# Side-chain replacements in a nanobody designed against an S-protein homolog

The target was an S-protein homolog from Erythranthe guttata.

Target sequence: MASEKRKCIITPKYTIYVANSLPSDSPQLRLHCASKDDDLGFHNLTTGQIFKWDFCNSYIQNTLFFCHLWWGSKDRAFVVFSSKHRNECFSHSCYWEADPEGILFDGVYPPQILVKYYDWKNASGI

Starting nanobody, numbered sequentially rather than by an antibody scheme: DVQLQASGGGSVQAGGSLRLSCVASQNIRTFLTMGWYRQVPGSQRERVALIKGEKLLYAGSVEGRFTISRDNAKNSIYLQMNNLKPEDSAVYYCRALGDMIYWGQGTQVTVSS

Computed backbone of the complex, before any changes:
Amino acid sequence: MASEKRKCIITPKYTIYVANSLPSDSPQLRLHCASKDDDLGFHNLTTGQIFKWDFCNSYIQNTLFFCHLWWGSKDRAFVVFSSKHRNECFSHSCYWEADPEGILFDGVYPPQILVKYYDWKNASGI
Amino acid sequence: DVQLQASGGGSVQAGGSLRLSCVASQNIRTFLTMGWYRQVPGSQRERVALIKGEKLLYAGSVEGRFTISRDNAKNSIYLQMNNLKPEDSAVYYCRALGDMIYWGQGTQVTVSS
């Protein structure tokens, strides 16, 4: 359902990127991203692939997207965008990259300086 | 189908120099970034140097000793590595970001003390 690009009339359009930079000889990256209003579904990425979507930040500044990423026996769920912290996404782009060391972030696209924001966790059996 | 081929690795004594090359199968002006990463067996990959437009970015551990450069006519980037130290020993990989992330095959650099 997110196949068409949106035009934002009043509020800025943001673009979120989630990229797989994991080794090609390891499990594929599985992700599930959603907000209150949009469920983007489950996706499997091969090494190098980038999942992206855009949206209009809400007029009342209450937009929140989260993603859950799985890599073999490891996973991590985290907030990929919050209107409260929108200033971290310079030029309205938020770039996240899955790497063996963890989940890296840069507020510009294309990224320049990736900073590790989260570690991988061992996937719960639950 | 994008291919990156890294070369120029080898063995050198501490204090020596090496020049790595990475040749792309397509026009490198189409990439958003290109750069070099390295990995010691049993450790994680680390970024060594990056080109983004006219910006050049380096890891702190190599700044002042390594220089990344680009030759658009040859569809290539290079890493000039001077004053090499044993801790620079690693497999070096070329990386490009275009419509997706592309990795080249590694080239081994070994610096003996």
């Amino acid at each position: 359902m997110a196949s068409e690009k949106r035009k934002c009339i009043i509020t800025p359009k943001y673009t979120i990127y989630v990229a797989n930079s994991l080794p090609s000889d390891s499990p594929q990256l599985r992700l599930h991203c959603a907000s209150k209003d949009d469920d983007l579904g489950f996706h499997n990425l091969t090494t190098g692939q980038i999942f992206k979507w855009d949206f209009c930040n809400s007029y009342i500044q209450n937009t929140l997207f989260f993603c859950h990423l799985w890599w073999g026996s490891k996973d991590r769920a985290f907030v990929v965008f919050s209107s409260k912290h929108r200033n971290e996404c310079f030029s309205h782009s938020c770039y996240w990259e899955a790497d063996p060391e963890g989940i890296l972030f840069d507020g510009v696209y294309p990224p320049q300086i990736l900073v590790k924001y989260y570690d991988w966790k061992n996937a719960s059996g639950i | 189908d994008v291919q990156l081929q890294a070369s120029g690795g080898g063995s050198v004594q501490a204090g020596g120099s090496l020049r790595l090359s990475c040749v792309a199968s397509q026009n490198i002006r189409t990439f958003l970034t290109m750069g070099w990463y390295r990995q010691v067996p049993g450790s994680q990959r680390e970024r060594v140097a990056l080109i983004k437009g006219e910006k050049l970015l380096y890891a702190g551990s190599v700044e002042g000793r390594f220089t990344i450069s680009r030759d658009n006519a040859k569809n290539s980037i290079y890493l000039q590595m001077n004053n090499l130290k044993p801790e620079d020993s690693a497999v070096y990989y070329c990386r490009a970001l275009g419509d997706m992330i592309y990795w080249g095959q590694g080239t081994q650099v070994t610096v003996s003390s």

All structures and binding effects reported here were computed, and only experiments could confirm them.

## 1. T33S

Binder T33, in CDR1, packed against target P110. In the T33S variant, the binder's predicted hold on the target was far weaker. No reliable pose emerged. Serine keeps threonine's hydroxyl but lacks its methyl group, which may have supported the fit against the proline in this particular parent.

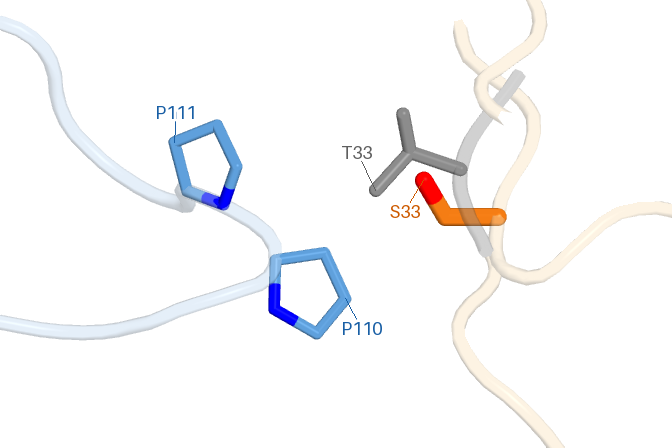
T33S with target P110 and P111; in all close-ups the old side chain is gray, the new one orange and target residues blue. Throughout, dashed lines are the polar contacts of just the one model drawn; a bond that most other predictions lack is treated as absent in the text.

## 2. I101V

Binder I101, in CDR3, packed against target G48 and shared a backbone-to-backbone hydrogen bond with it. After I101V, the predicted affinity was much lower. The complex could not be modelled with confidence. Valine offers the same backbone groups, so the shorter side chain probably fitted less well against the glycine or held the loop differently.

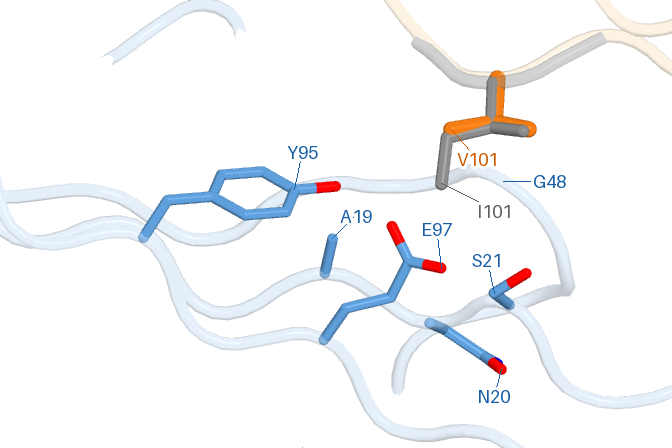
I101V laid onto the parent's pose, with target A19, N20, S21, G48, Y95 and E97.

## 3. M100Y

Binder M100, in CDR3, lay against target G48 and Q49. The binder bearing M100Y was predicted to underperform the parent by a wide margin. Its placement was uncertain. A rigid aromatic ring may be unable to follow this strand as flexible methionine does.

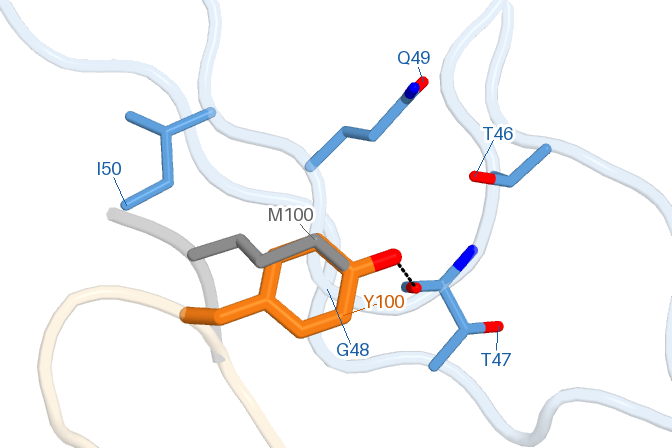
M100Y with target T46, T47, G48, Q49 and I50.

## 4. L57Y

Binder L57, in CDR2, packed against target Q112. With L57Y, the binder was expected to grip the target about as well as before. Tyrosine kept the packing and added a hydrogen bond to Q112. That bond may merely have replaced bonds to water, and the replacement was not retained.

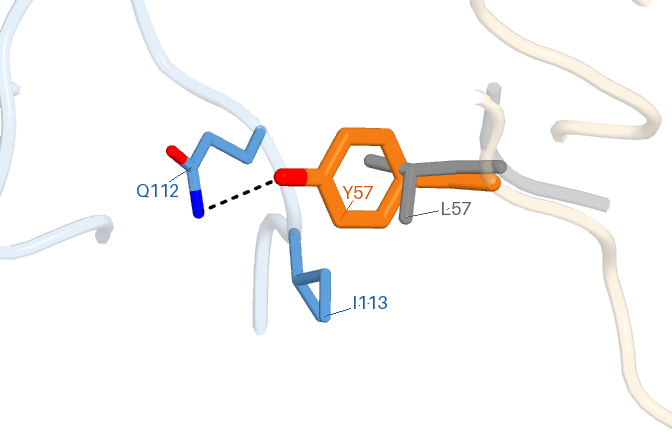
L57Y with target Q112 and I113.

## 5. G98I

Binder G98, in CDR3, only grazed target Y109. The model suggested that G98I left affinity far lower than before. No dependable binding arrangement was found. Isoleucine is hydrophobic and branches close to the backbone, which may have disturbed the loop between the contacting binder residues L97 and M100.

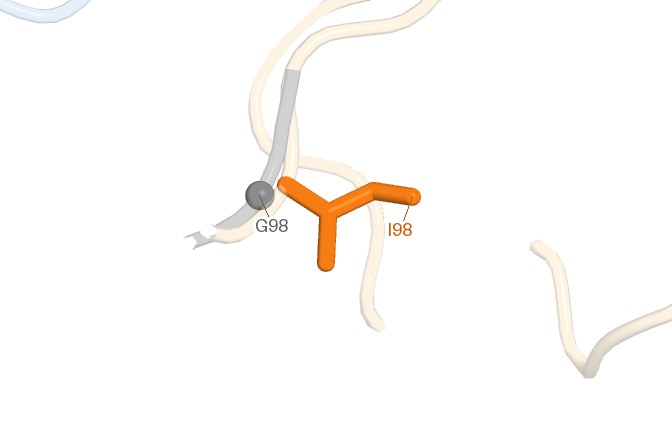
G98I, with no target residue near enough to be drawn.

## 6. L32I/T33V/L97I

Binder L32 (CDR1) packed against target Y109 and P110, binder T33 against P110, and binder L97 (CDR3) against Y109, P110 and P111. Given L32I/T33V/L97I, the model expected greatly diminished binding. The pose was unresolved. All the new side chains were nonpolar, suggesting that hydrophobicity alone did not satisfy this ring-rich loop, although no single replacement could be blamed.

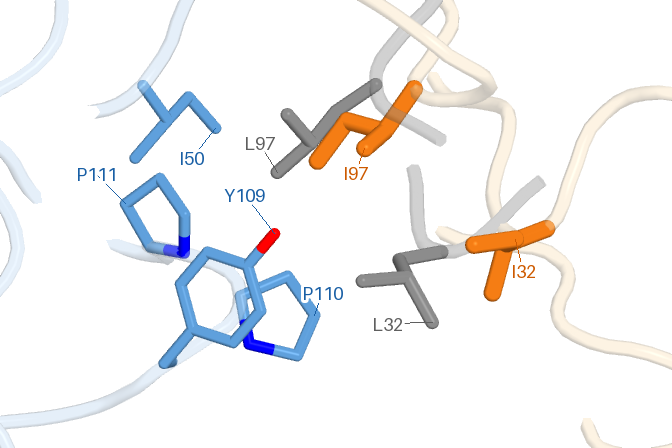
L97I and L32I with target I50, Y109, P110 and P111.

## 7. K55H/L57F/M100Y

In the binder's CDR2, K55 brushed target Q112 and L57 packed against it, while binder M100 contacted target G48 and Q49. In the K55H/L57F/M100Y variant, the modelled hold on the target was much weaker. The binder could not be placed reliably. M100Y had been similarly damaging alone and may have sufficed here, leaving the other effects unknown.

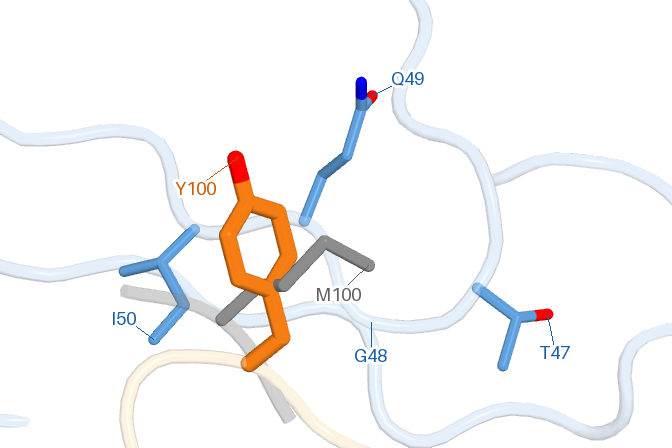
M100Y with target T47, G48, Q49 and I50.

## 8. L57F/R95E/L97V

Binder R95, in CDR3, formed a salt bridge with target E97, while binder L57 and L97 packed against target Q112 and Y109–P111, respectively. After L57F/R95E/L97V, the computed affinity was far lower. No trustworthy complex was obtained. Placing a negative charge opposite target E97 was a plausible cause, but its effect was not separated from those of the leucine replacements.

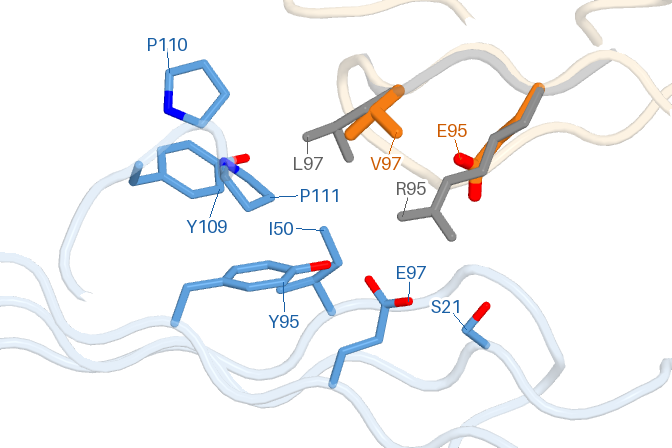
L97V and R95E laid onto the parent's pose, with target S21, I50, Y95, E97, Y109, P110 and P111.

## 9. K52N

Binder K52, in CDR2, packed against target P110 and Q112 and hydrogen-bonded to Q112 and the P110 backbone. The binder bearing K52N underperformed the parent in the prediction. Asparagine kept only the packing against Q112.

Elsewhere, binder R47 lost its hydrogen bond to the target's Q112 backbone and binder L97 lost contact with P110, while binder Q44 and R47 gained packing against target P100 and L114, respectively. A short polar amide may have been a poor substitute for lysine's hydrocarbon stem beside the proline.

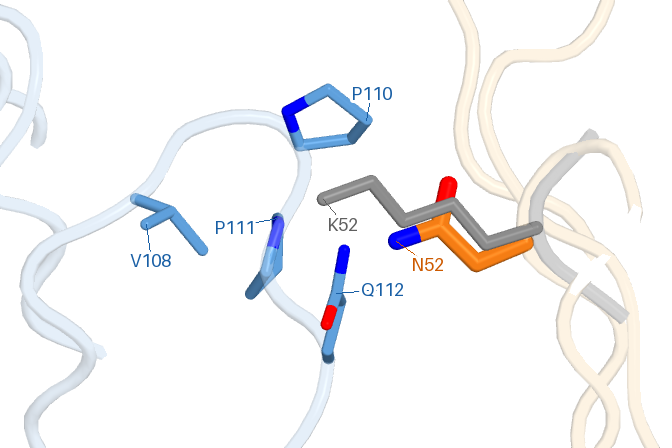
K52N with target V108, P110, P111 and Q112.

## 10. G98K

Binder G98 made only marginal contact with target Y109. With G98K, the binder was predicted to grip the target better, and this variant became the parent. Lysine's contact with Y109 was equally marginal, so the contacts did not explain the gain. An unbranched, charged side chain may suit this loop position better than isoleucine did.

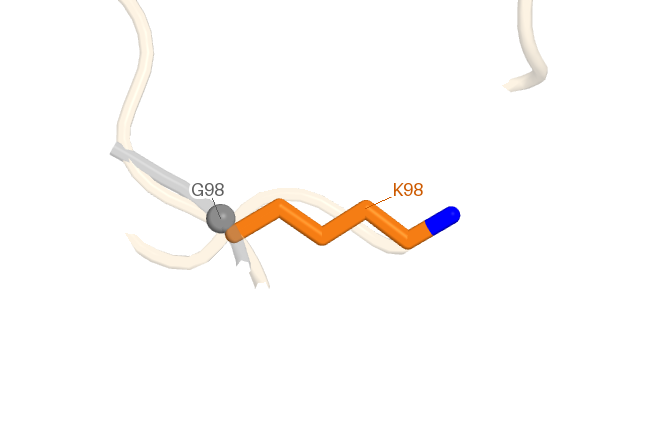
G98K, with no target residue within drawing range.

## 11. L56K

Binder L56, in CDR2, had no persistent contact with the target. The model suggested that L56K left affinity far below that of the parent. Lysine made no lasting contact either, but binder K52 lost its hydrogen bond to target Q112, and binder L97 its packing against target Y109. The effect was presumably indirect, perhaps a shift in a CDR2 loop that already carried lysines at 52 and 55.

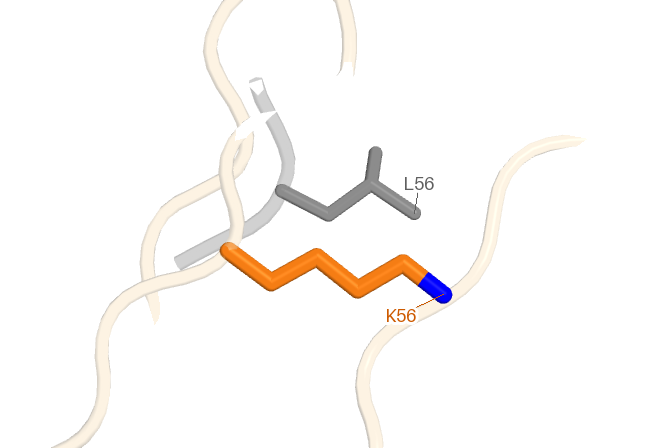
L56K, with no target residue close enough to show.

## 12. R29E/K52V/L56K

Binder R29 (CDR1) and L56 made no sustained target contact, whereas binder K52 packed against and hydrogen-bonded to target P110 and Q112. Given R29E/K52V/L56K, the model expected improved binding, and the variant became the parent. Valine packed against Q112 without the hydrogen bonds, and binder E29 and K56 formed no stable contacts.

The hydrogen bonds from position 52 were thus dispensable in this combination, and L56K was tolerated. Nonpolar valine may have suited the site better than asparagine, or removing positive charges may have offset the new lysine. Neither R29E nor K52V was tested alone.

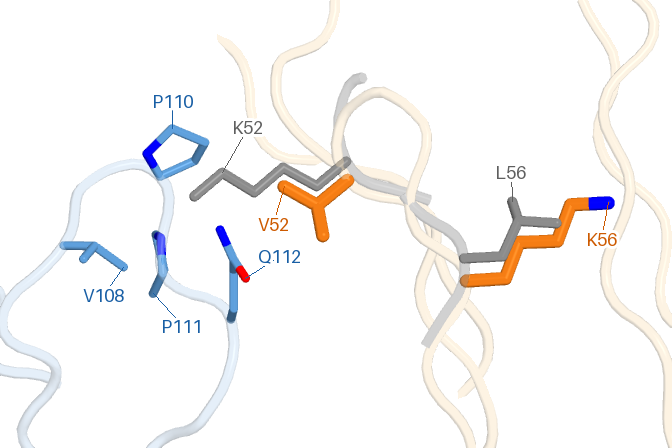
K52V and L56K with target V108, P110, P111 and Q112.

## 13. T30S

Binder T30, in CDR1, did not consistently touch the target. In the T30S variant, the predicted hold on the target was essentially unchanged. Serine also stayed out of contact, so the methyl group probably contributed little here. The parent was kept.

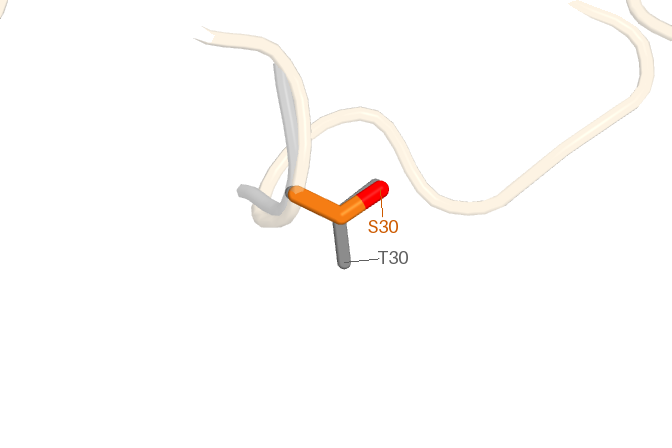
T30S, with no target residue near enough to appear.

## 14. T33S

Binder T33 still packed against target P110 in the current parent. After T33S, the predicted affinity was higher, and the variant became the parent. Serine made no steady target contact, and binder L97 lost its packing against target P111, so the contacts did not account for the gain.

The same replacement had been strongly unfavorable in variant 1. Its effect evidently depended on the intervening replacements, possibly K52V, which altered another side chain facing target P110.

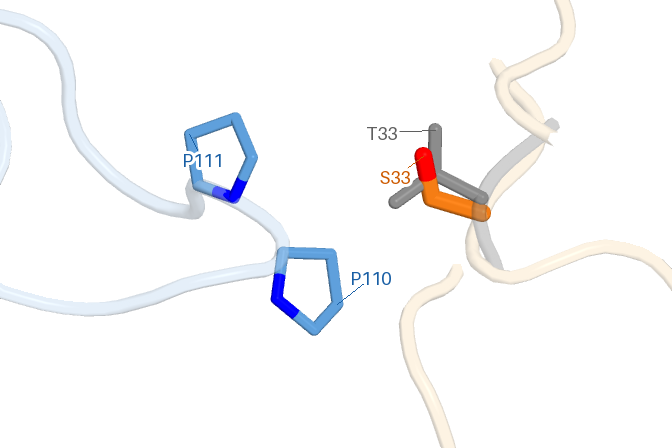
T33S with target P110 and P111.

## 15. L32T/L97Y/I101L

Binder L32 and L97 both packed against target Y109 and P110, and binder I101 met target G48 through packing and a backbone hydrogen bond. The binder bearing L32T/L97Y/I101L was predicted to fall far short of the parent. No convincing pose was produced. The replacements changed polarity, bulk and branching together, and any of them could have spoiled the fit.

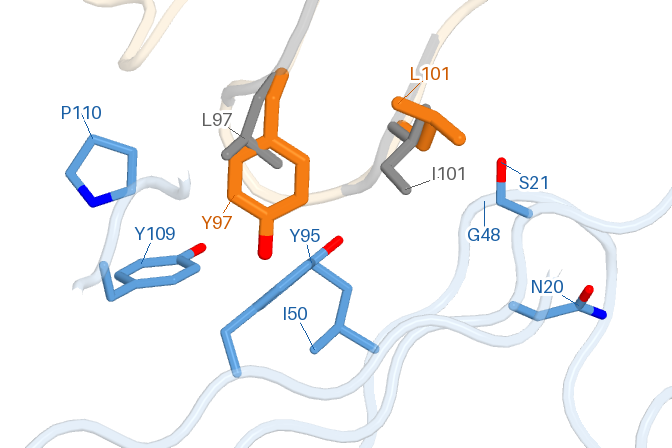
I101L and L97Y laid onto the parent's pose, with target N20, S21, G48, I50, Y95, Y109 and P110.

## 16. R95K

Binder R95 formed a salt bridge with target E97. With R95K, the binder was expected to grip the target less well, and the parent was kept. Lysine preserved that bridge, but binder framework residue R45 lost a hydrogen bond to target S21 and its salt bridge with target D99. Charge alone appeared insufficient, perhaps because arginine's longer reach and broad guanidinium group positioned the binder more favorably.

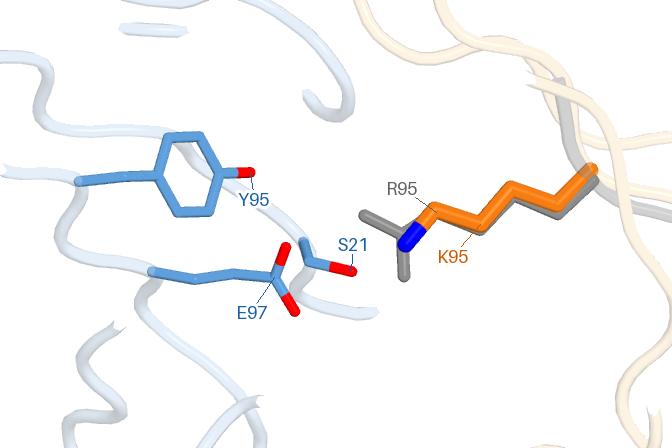
R95K with target S21, Y95 and E97.

## Final design and target preferences

The best design was variant 14, carrying R29E/T33S/K52V/L56K/G98K. It had a confidently modelled interface and was predicted to bind far better than the starting nanobody.

Final sequence: DVQLQASGGGSVQAGGSLRLSCVASQNIETFLSMGWYRQVPGSQRERVALIVGEKKLYAGSVEGRFTISRDNAKNSIYLQMNNLKPEDSAVYYCRALKDMIYWGQGTQVTVSS

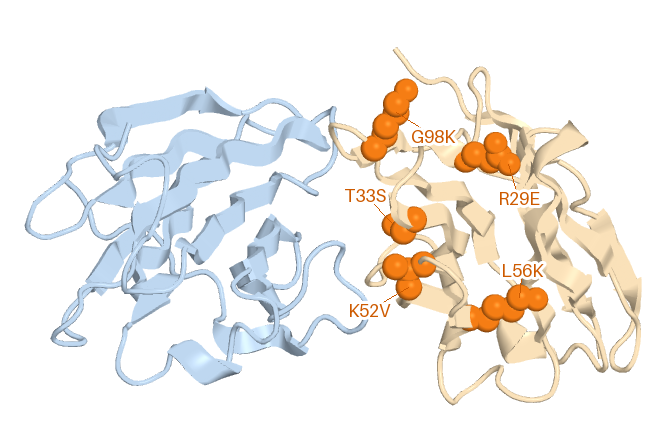
The final complex, with the target pale blue, the binder pale orange and side chains that differ from the start as orange spheres.

The predictions favored aliphatic packing along the target's Y109–Q112 loop. Binder L32 and L97 covered Y109 and P110, V52 met P110 and Q112, and L50 and L57 lay against Q112, which also hydrogen-bonded to binder K55. At target G48 and Q49, they favored retaining binder M100 and I101, with the latter's backbone hydrogen bond.

The target's acidic residues paired with arginines, binder R95 with target E97 and binder R45 with target D99. The framework also contributed through R45 bonding to target S21, Q44 packing against target E101, and R47 packing against target L114 and bonding to its backbone.

Within the binder, the predictions favored lysine at 98 and tolerated tyrosine at 57 and serine at 30. They argued against tyrosine at 100, valine at 101, isoleucine at 98, asparagine at 52 and lysine at 95. Combinations replacing L32 or L97, including the one reversing the charge at 95, were also disfavored. Serine at 33 and lysine at 56 were favored only alongside the other retained replacements.